Client: The target is a core-binding (CB) domain-containing protein from Actinomycetes.

Target sequence: MSRDDVAAAQGALLRAVLAGADVPPGFDPEVVRVEAAALLGKRRRIVRDIDPETADALGDRFAELFAEYARGNPRRSGSRFREDAAAFAEWAVEHGHLPRARRRWWRKER

Starting antibody Fv: VH: QVQLQESGPGLVAPSQSLSITCTVSGFSLSSSWINWVRQPPGKGLEWLGMIYSSGTASYNSALKSRLSISKDNSKSQVFLKMNSLHTDDTARYYCAREKSTSFFYWGQGTTLTVSS VL: DIVLTQSPASLSASVGETVTITCRASGNIRNNLAWYQQKQGKSPQLLVYYASYLVDGVPSRFSGSGSGTQYSLKINSLQPDDFGSYYCQHHYKSPYTFGGGTKLEIK

Structure prediction before any mutation:
């Protein structure tokens, strides 16, 4: 396997784990799935901690909605979790899961 | 215009299986959540389950062993399947589109009668 | 499972009266409560979501309130079109159960 093949496989693996892309050849799909779920779970818990009011408004739907958001919005290198929480809340409003005008506790980004 | 329409067999014998189709228009199932609700004659509403935009389903725990919800995004159809029918499953069955966690759009429902 | 208890189960009232229907949850549902109206032979129609948000087109004489485990639907100045059945529903934690309903009848 050439250096270019290794680099391509590593990139494909990162996309599978972080963004839900297809599992590259030579990797166990179950292991990748477990790692992706763990990273998603950590990201979700942090966003809930930063913005508990949005999470509470969504109830137990929060986990599935966050997974949907995360698939289209992978974490960027150097991005802050506060920005991630704000992006999720706006995504939920844009996709019709939250009302725009009546968020009881939240305020514009400070 | 958002529309949902249920279609099913109308009359089914006990112990058989039910399949009801919810056909939707005016929105995309790939970005929408669909809930199933039933109402026995003269009684209240019972939530059966739902399907997320992802295709993941969630079920009322009392019915989970008999119930399956699936969809075909390209056909704009959601399917409710229920096994081992009893006469107590006689009801009007609705599908509803969820928005802001509540059921903003309902189909008109389809009646299922479970009778020998 | 979170249980919703509606009261009263039935209610007789005259046009022009004000009525209040209550919905009590067995656990905190964080305002994840909806109210539906159902007229005889028709599908349910959403009136209120997130405890207090009125659906566009619903008359302003309807209002929802409450928090935690206790919620209410108030109908001011009843009109003939308001008679029917009313259901609360929560969406906080599956299963997303309905209340038992309140039948609002003309006196």
């Amino acid at each position: 396997m050439s250096r270019d093949d290794v680099a391509a496989a590593q990139g494909a693996l990162l996309r599978a784990v972080l963004a839900g892309a297809d599992v590259p050849p030579g990797f166990d799909p179950e292991v990748v799935r477990v790692e992706a779920a763990a990273l998603l779970g950590k990201r979700r818990r942090i966003v809930r901690d930063i913005d508990p009011e949005t999470a509470d408004a969504l109830g137990d739907r929060f986990a599935e909605l966050f997974a949907e958001y995360a698939r289209g919005n992978p974490r960027r290198s150097g991005s802050r979790f506060r920005e991630d929480a704000a992006a999720f809340a706006e995504w939920a409003v844009e996709h019709g899961h939250l009302p725009r005008a009546r968020r009881r506790w939240w305020r514009k980004e400070r | 215009q958002v529309q949902l329409q249920e279609s099913g067999p109308g009359l089914v014998a006990p112990s058989q299986s039910l399949s009801i189709t919810c056909t939707v228009s005016g929105f995309s199932l790939s970005s929408s959540w669909i809930n199933w609700v039933r109402q026995p004659p003269g009684k209240g509403l019972e939530w059966l389950g739902m399907i997320y935009s992802s295709g993941t389903a969630s079920y009322n725990s009392a019915l989970k062993s008999r119930l399956s919800i699936s969809k075909d995004n390209s056909k704009s159809q959601v399917f409710l399947k229920m096994n081992s029918l009893h006469t107590d499953d006689t009801a009007r069955y609705y599908c509803a589109r969820e928005k802001s966690t509540s059921f903003f759009y309902w189909g008109q429902g389809t009646t299922l009668t479970v009778s020998s | 499972d979170i249980v919703l208890t509606q009261s009263p189960a039935s209610l007789s009232a005259s046009v022009g009266e004000t009525v209040t229907i209550t919905c009590r949850a067995s656990g905190n549902i964080r305002n994840n409560l909806a109210w539906y109206q159902q007229k005889q032979g028709k599908s349910p129609q959403l009136l209120v979501y997130y405890a207090s948000y009125l659906v566009d087109g619903v008359p302003s004489r309807f209002s929802g309130s409450g928090s935690g485990t206790q919620y209410s639907l108030k109908i001011n100045s009843l009109q003939p079109d308001d008679f029917g059945s009313y259901y609360c529903q929560h969406h906080y934690k599956s299963p997303y159960t309905f209340g038992g309903g309140t039948k609002l009848e003309i006196k």

Consultant: All structures and changes in binding here are predictions, not measurements.

Client: Numbering each chain sequentially, what comes of heavy-chain Ser53 to His and Glu98 to Gln, with light-chain Tyr92 to Arg?

Consultant: The design scores far below the parent, our starting antibody. Originally, Ser53 hydrogen-bonds to target Glu68, Glu98 forms a salt bridge with target Arg61, and Tyr92 lies against target Gly59. Neutral glutamine cannot keep that bridge, but without a reliable model of the complex, blame is uncertain.

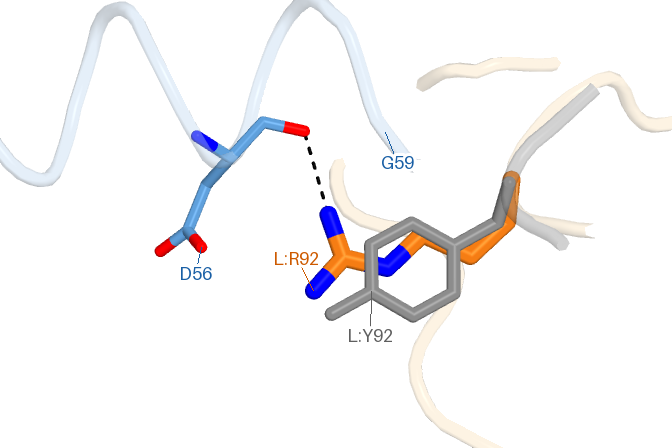
Light-chain Tyr92 to Arg near target Asp56 and Gly59, with the old side chain gray, the new orange and the target blue. The close-ups each come from a single predicted structure, whose polar contacts are dashed; the discussion ignores those that don't recur across predictions.

Client: What about light-chain Asn32 to Val and His91 to Thr?

Consultant: Predicted binding is essentially unchanged, so the parent stays. Valine trades a hydrogen bond to the target's Asp56 backbone for packing against its Ala57. Threonine keeps the backbone bond to target Arg61 and replaces histidine's packing with further hydrogen bonding.

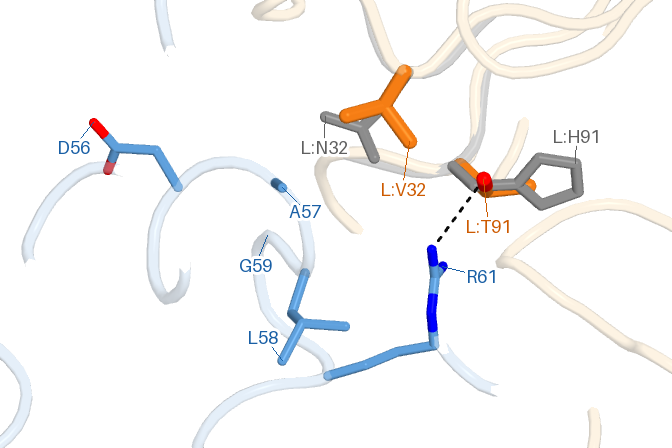
Light-chain Asn32 to Val and His91 to Thr, near target Asp56, Ala57 and Arg61.

Client: And heavy-chain Thr56 to Trp with light-chain Lys93 to Tyr?

Consultant: They are predicted to diminish binding. The original residues only graze target Glu64 and Asp60, respectively. Bulky rings may not fit beside those acids, though the mutant's placement is too uncertain to tell.

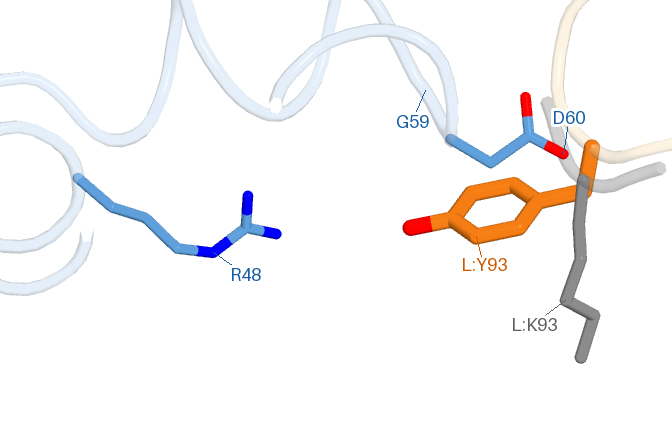
Light-chain Lys93 to Tyr, near target Gly59 and Asp60.

Client: How do heavy-chain Ser100 to Ile and light-chain Asn32 to Asp fare?

Consultant: This design is predicted to bind much more weakly, and yields no dependable structure. The parent's Ser100 bonds backbone to backbone with target Gly96, and Asn32 bonds to target Asp56. Branched isoleucine might distort its loop, or aspartate might repel Asp56.

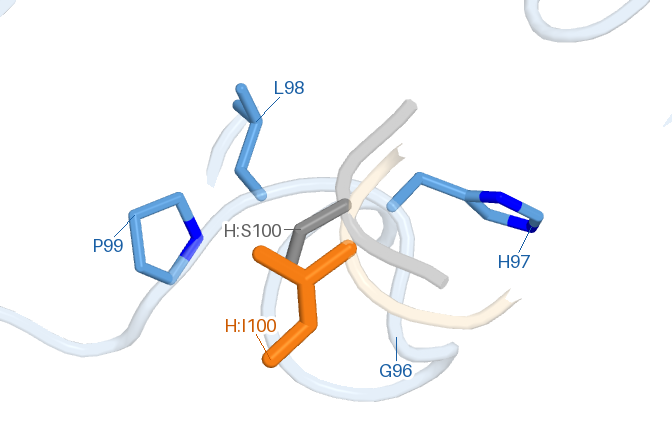
Heavy-chain Ser100 to Ile, beside target Gly96 through Pro99.

Client: What happens with light-chain Tyr92 to Glu and Tyr96 to Phe?

Consultant: The pair scores far below the parent, with no trustworthy binding geometry. Phenylalanine lacks the hydroxyl that bonds to target Asp60. Glutamate brings negative charge near the target's Asp56 and Asp60, which plausibly repel it.

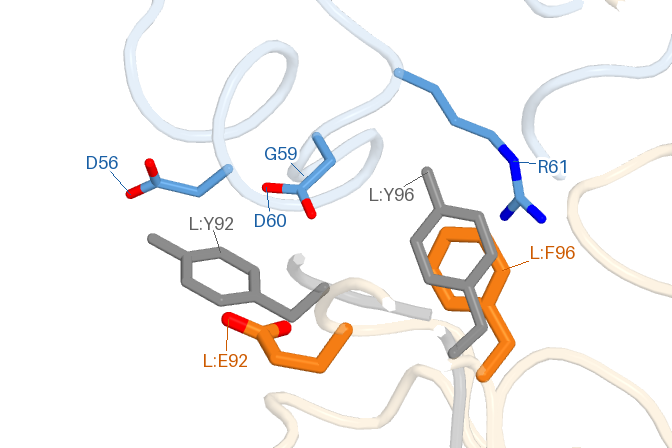
Light-chain Tyr92 to Glu and Tyr96 to Phe, near target Asp56, Asp60 and Arg61.

Client: And light-chain Asn31 to Ser, Tyr49 to Phe and Tyr96 to Ser?

Consultant: Together they are predicted to diminish binding. Position 31 makes no lasting contact either way. Position 49 loses target Pro99, and Ser96 gives up tyrosine's contacts with target Asp60 and Arg61. New hydrogen bonds elsewhere apparently fail to compensate.

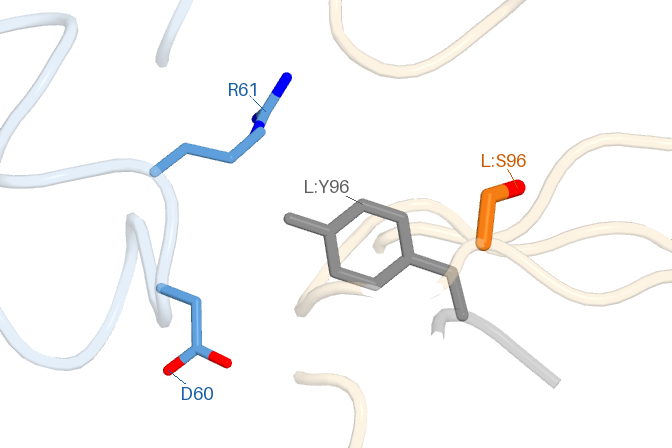
Light-chain Tyr96 to Ser, near target Asp60 and Arg61.

Client: What about heavy-chain Lys99 to Arg with light-chain Tyr92 to Arg?

Consultant: This is predicted to boost binding and becomes the parent. Arg99 loosens lysine's contact with target Gly96. Arg92 keeps the backbone bond to target Asp60 while adding a salt bridge and hydrogen bond to target Asp56. Charge pairing may explain the gain, and Arg92 alone seems unlikely to have sunk the first design.

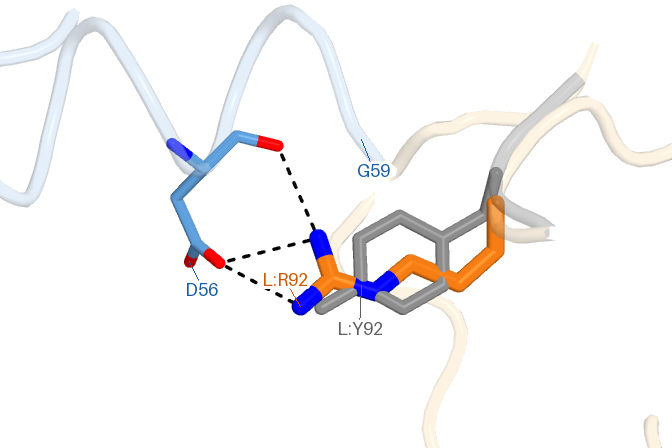
Light-chain Tyr92 to Arg, beside target Asp56 and Gly59.

Client: From there, light-chain Asn32 to Val and Val55 to Ala?

Consultant: The design scores below its parent. Valine cannot hydrogen-bond to the target's Asp56 backbone and merely brushes it, while position 55 stays out of contact. Val32 was tolerated earlier, so its surroundings or the accompanying mutation may matter.

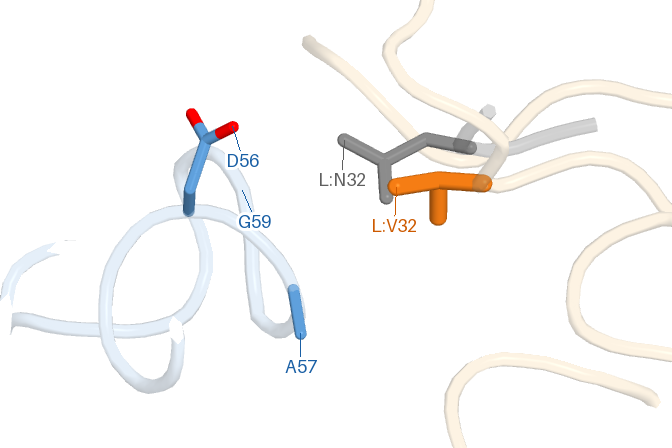
Light-chain Asn32 to Val, near target Asp56 and Ala57.

Client: How about heavy-chain Trp33 to Leu and Ser58 to Arg, with light-chain His91 to Thr?

Consultant: This design is predicted to bind much more tightly and becomes the parent. Tryptophan touches the target's Arg61, Glu64, Leu65, Glu68 and His97, whereas leucine keeps only His97. However, heavy-chain Tyr52 now packs against target Arg61 and Leu65, and heavy-chain Thr56 bonds to target Glu64. Arg58 hardly reaches the target, and Thr91 preserves its backbone bond. Perhaps less bulk lets neighbors settle against the helix, though no mutation is isolated.

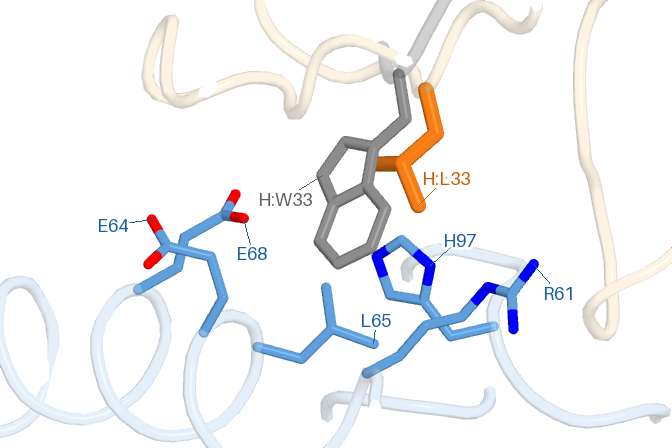
Heavy-chain Trp33 to Leu, facing target Arg61, Leu65 and His97.

Client: Then heavy-chain Leu33 to Tyr and Ser54 to Glu?

Consultant: They score below the parent. Tyr33 adds contacts with target Leu65 and Glu68, but the newly gained Tyr52 and Thr56 contacts disappear. Glu54 swaps a hydrogen bond to target Glu64 for a place against target Glu68 and Arg71. Crowding or charge repulsion could be responsible.

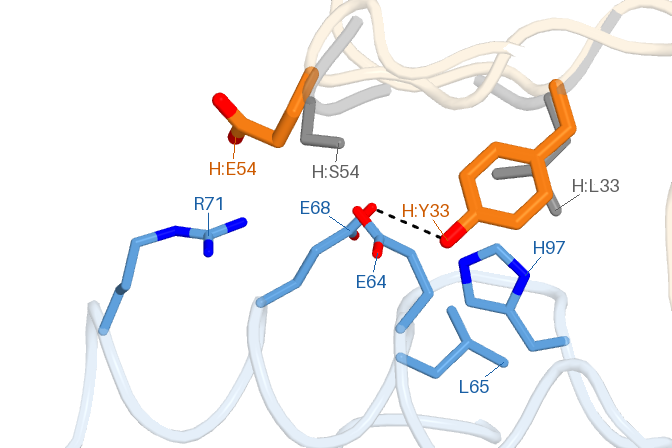
Heavy-chain Leu33 to Tyr and Ser54 to Glu, near target Glu64, Leu65 and Glu68.

Client: And heavy-chain Leu33 to Val and Ser100 to Lys, with light-chain Ser94 to Glu?

Consultant: Predicted binding holds level, and the parent remains. Valine only skims target His97. Lys100 keeps the backbone bond to target Gly96 and adds packing on its Leu98 and Pro99. Glu94 retains its backbone bond to target Asp60 but brings like charges together. Gains and losses may cancel.

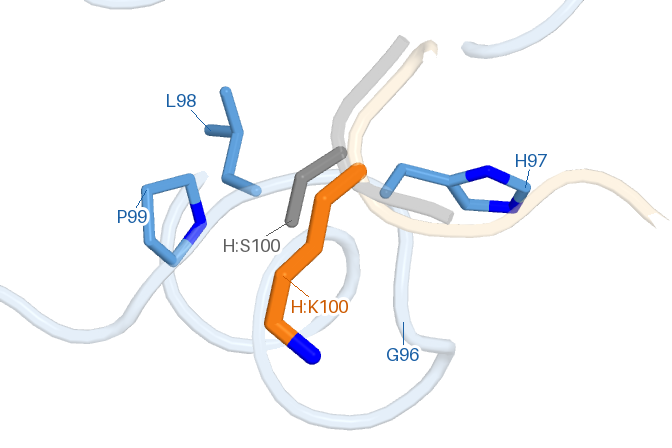
Heavy-chain Ser100 to Lys, beside target Gly96, Leu98 and Pro99.

Client: What of heavy-chain Tyr52 to Trp, with light-chain Arg92 to Asp and Tyr96 to Lys?

Consultant: They are predicted to diminish binding sharply, and no credible complex emerges. Tryptophan may overfill Tyr52's site on the helix. Aspartate puts an acid where arginine pairs with target Asp56, and lysine puts positive charge where tyrosine meets target Arg61. Any could hurt.

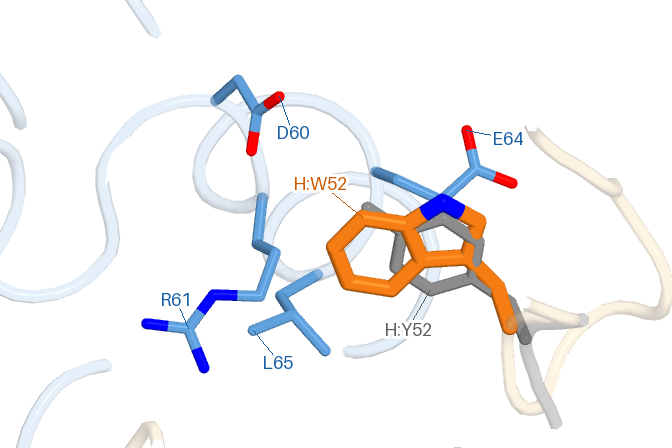
Heavy-chain Tyr52 to Trp, near target Arg61, Glu64 and Leu65.

Client: And heavy-chain Leu33 to Trp and Tyr52 to Phe, with light-chain Thr91 to His?

Consultant: This design is predicted to bind more weakly. Trp33 reclaims target Arg61 and Leu65, Phe52 keeps only target Glu64, and His91 retains the backbone bond. Heavy-chain Thr56 loses its hydrogen bond, although Arg58 gains a salt bridge to target Asp60. Again, a ring at 33 seems to displace useful neighbors.

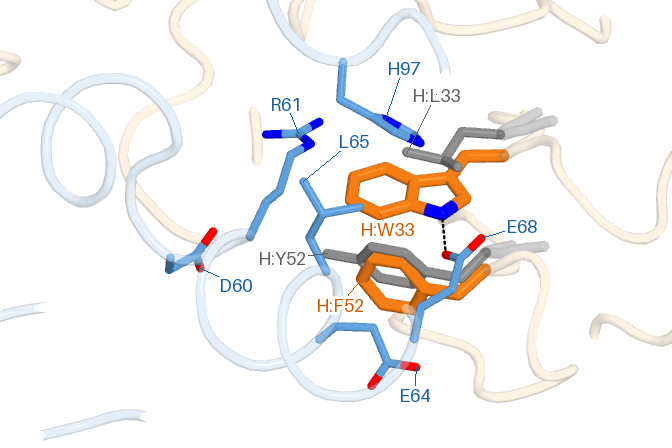
Heavy-chain Leu33 to Trp and Tyr52 to Phe, near target Arg61, Glu64 and Leu65.

Client: What about heavy-chain Arg58 to Asn, with light-chain Arg92 to Tyr and Lys93 to Gln?

Consultant: It scores on a par with the parent, which stays. Position 58 remains peripheral, and Gln93 rests against target Asp60 as lysine does. Tyr92 replaces the salt bridge to target Asp56 with packing and keeps its backbone bond. These positive charges appear dispensable here.

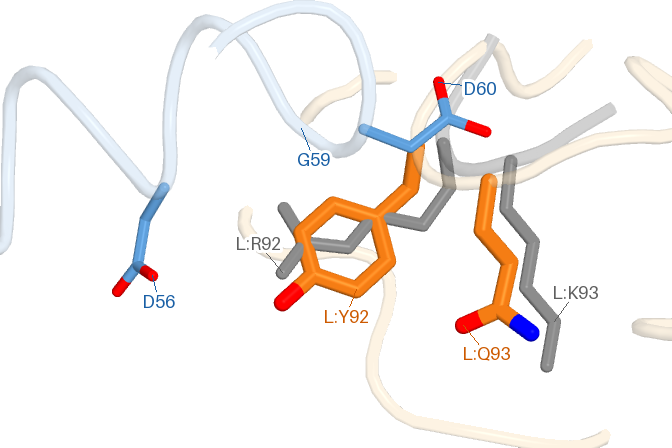
Light-chain Arg92 to Tyr and Lys93 to Gln, near target Asp56 and Asp60.

Client: And light-chain Tyr53 to Phe with Tyr96 to Phe?

Consultant: Predicted binding barely moves, so neither is kept. Phe53 still meets target Trp105 and adds target Pro99. Phe96 loses the hydrogen bond to target Asp60 but packs as before. The hydroxyls look optional, pointing toward Glu92 in the earlier Phe96 design's decline.

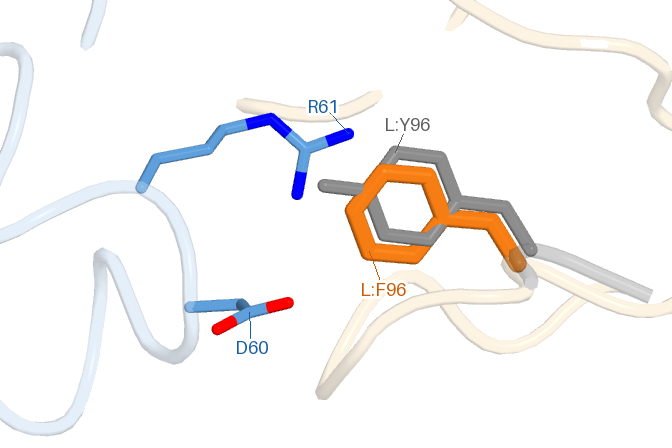
Light-chain Tyr96 to Phe, against target Asp60 and Arg61.

Client: How do light-chain Ser94 to Gly and Tyr96 to Asn do?

Consultant: They score about even with the parent. Gly94 loses the backbone bond to target Asp60. Asn96 trades ring packing for hydrogen bonding to target Asp60 and Arg61, while heavy-chain Asn35 and Met50 also engage Arg61, possibly compensating.

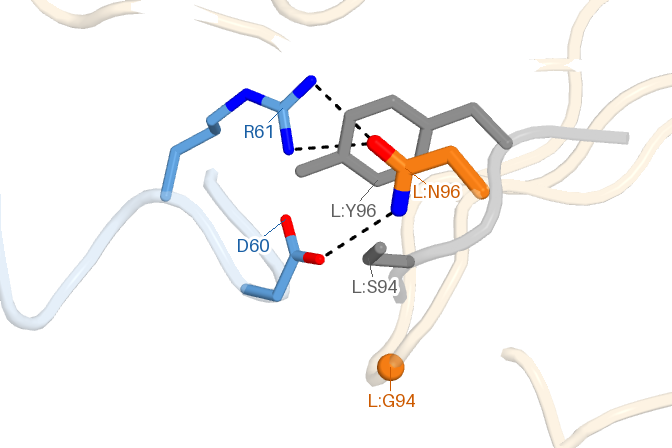
Light-chain Tyr96 to Asn and Ser94 to Gly, near target Asp60 and Arg61.

Client: Which design is best overall?

Consultant: The last parent, carrying heavy-chain Leu33, Arg58 and Arg99 with light-chain Thr91 and Arg92, is predicted to bind far more tightly than the start.

Its sequence: VH: QVQLQESGPGLVAPSQSLSITCTVSGFSLSSSLINWVRQPPGKGLEWLGMIYSSGTARYNSALKSRLSISKDNSKSQVFLKMNSLHTDDTARYYCARERSTSFFYWGQGTTLTVSS VL: DIVLTQSPASLSASVGETVTITCRASGNIRNNLAWYQQKQGKSPQLLVYYASYLVDGVPSRFSGSGSGTQYSLKINSLQPDDFGSYYCQHTRKSPYTFGGGTKLEIK

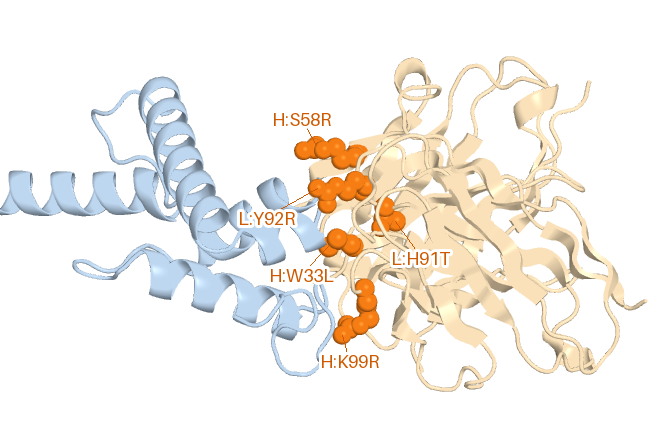
The final complex, target pale blue and antibody pale orange, with mutated side chains as orange spheres.

Client: What does this target want from a binder?

Consultant: The predictions favor surrounding target Arg61 with acidic heavy-chain Glu98 and aromatic heavy-chain Tyr52, alongside a modest aliphatic residue at heavy-chain 33. Small hydroxyl side chains at heavy-chain 53, 54 and 56 suit target Glu64 and Glu68.

Near target Asp56 and Asp60, they favor light-chain Arg30, arginine or tyrosine at light-chain 92, and an aromatic or asparagine at light-chain 96. Light-chain aromatics at 49, 50 and 53 cover target Pro99 and Trp105, while heavy-chain 100 supplies a backbone bond to target Gly96.

Avoid acids at light-chain 32 and 92 and aromatics at heavy-chain 33 and 56, bearing in mind that each appears only alongside other mutations.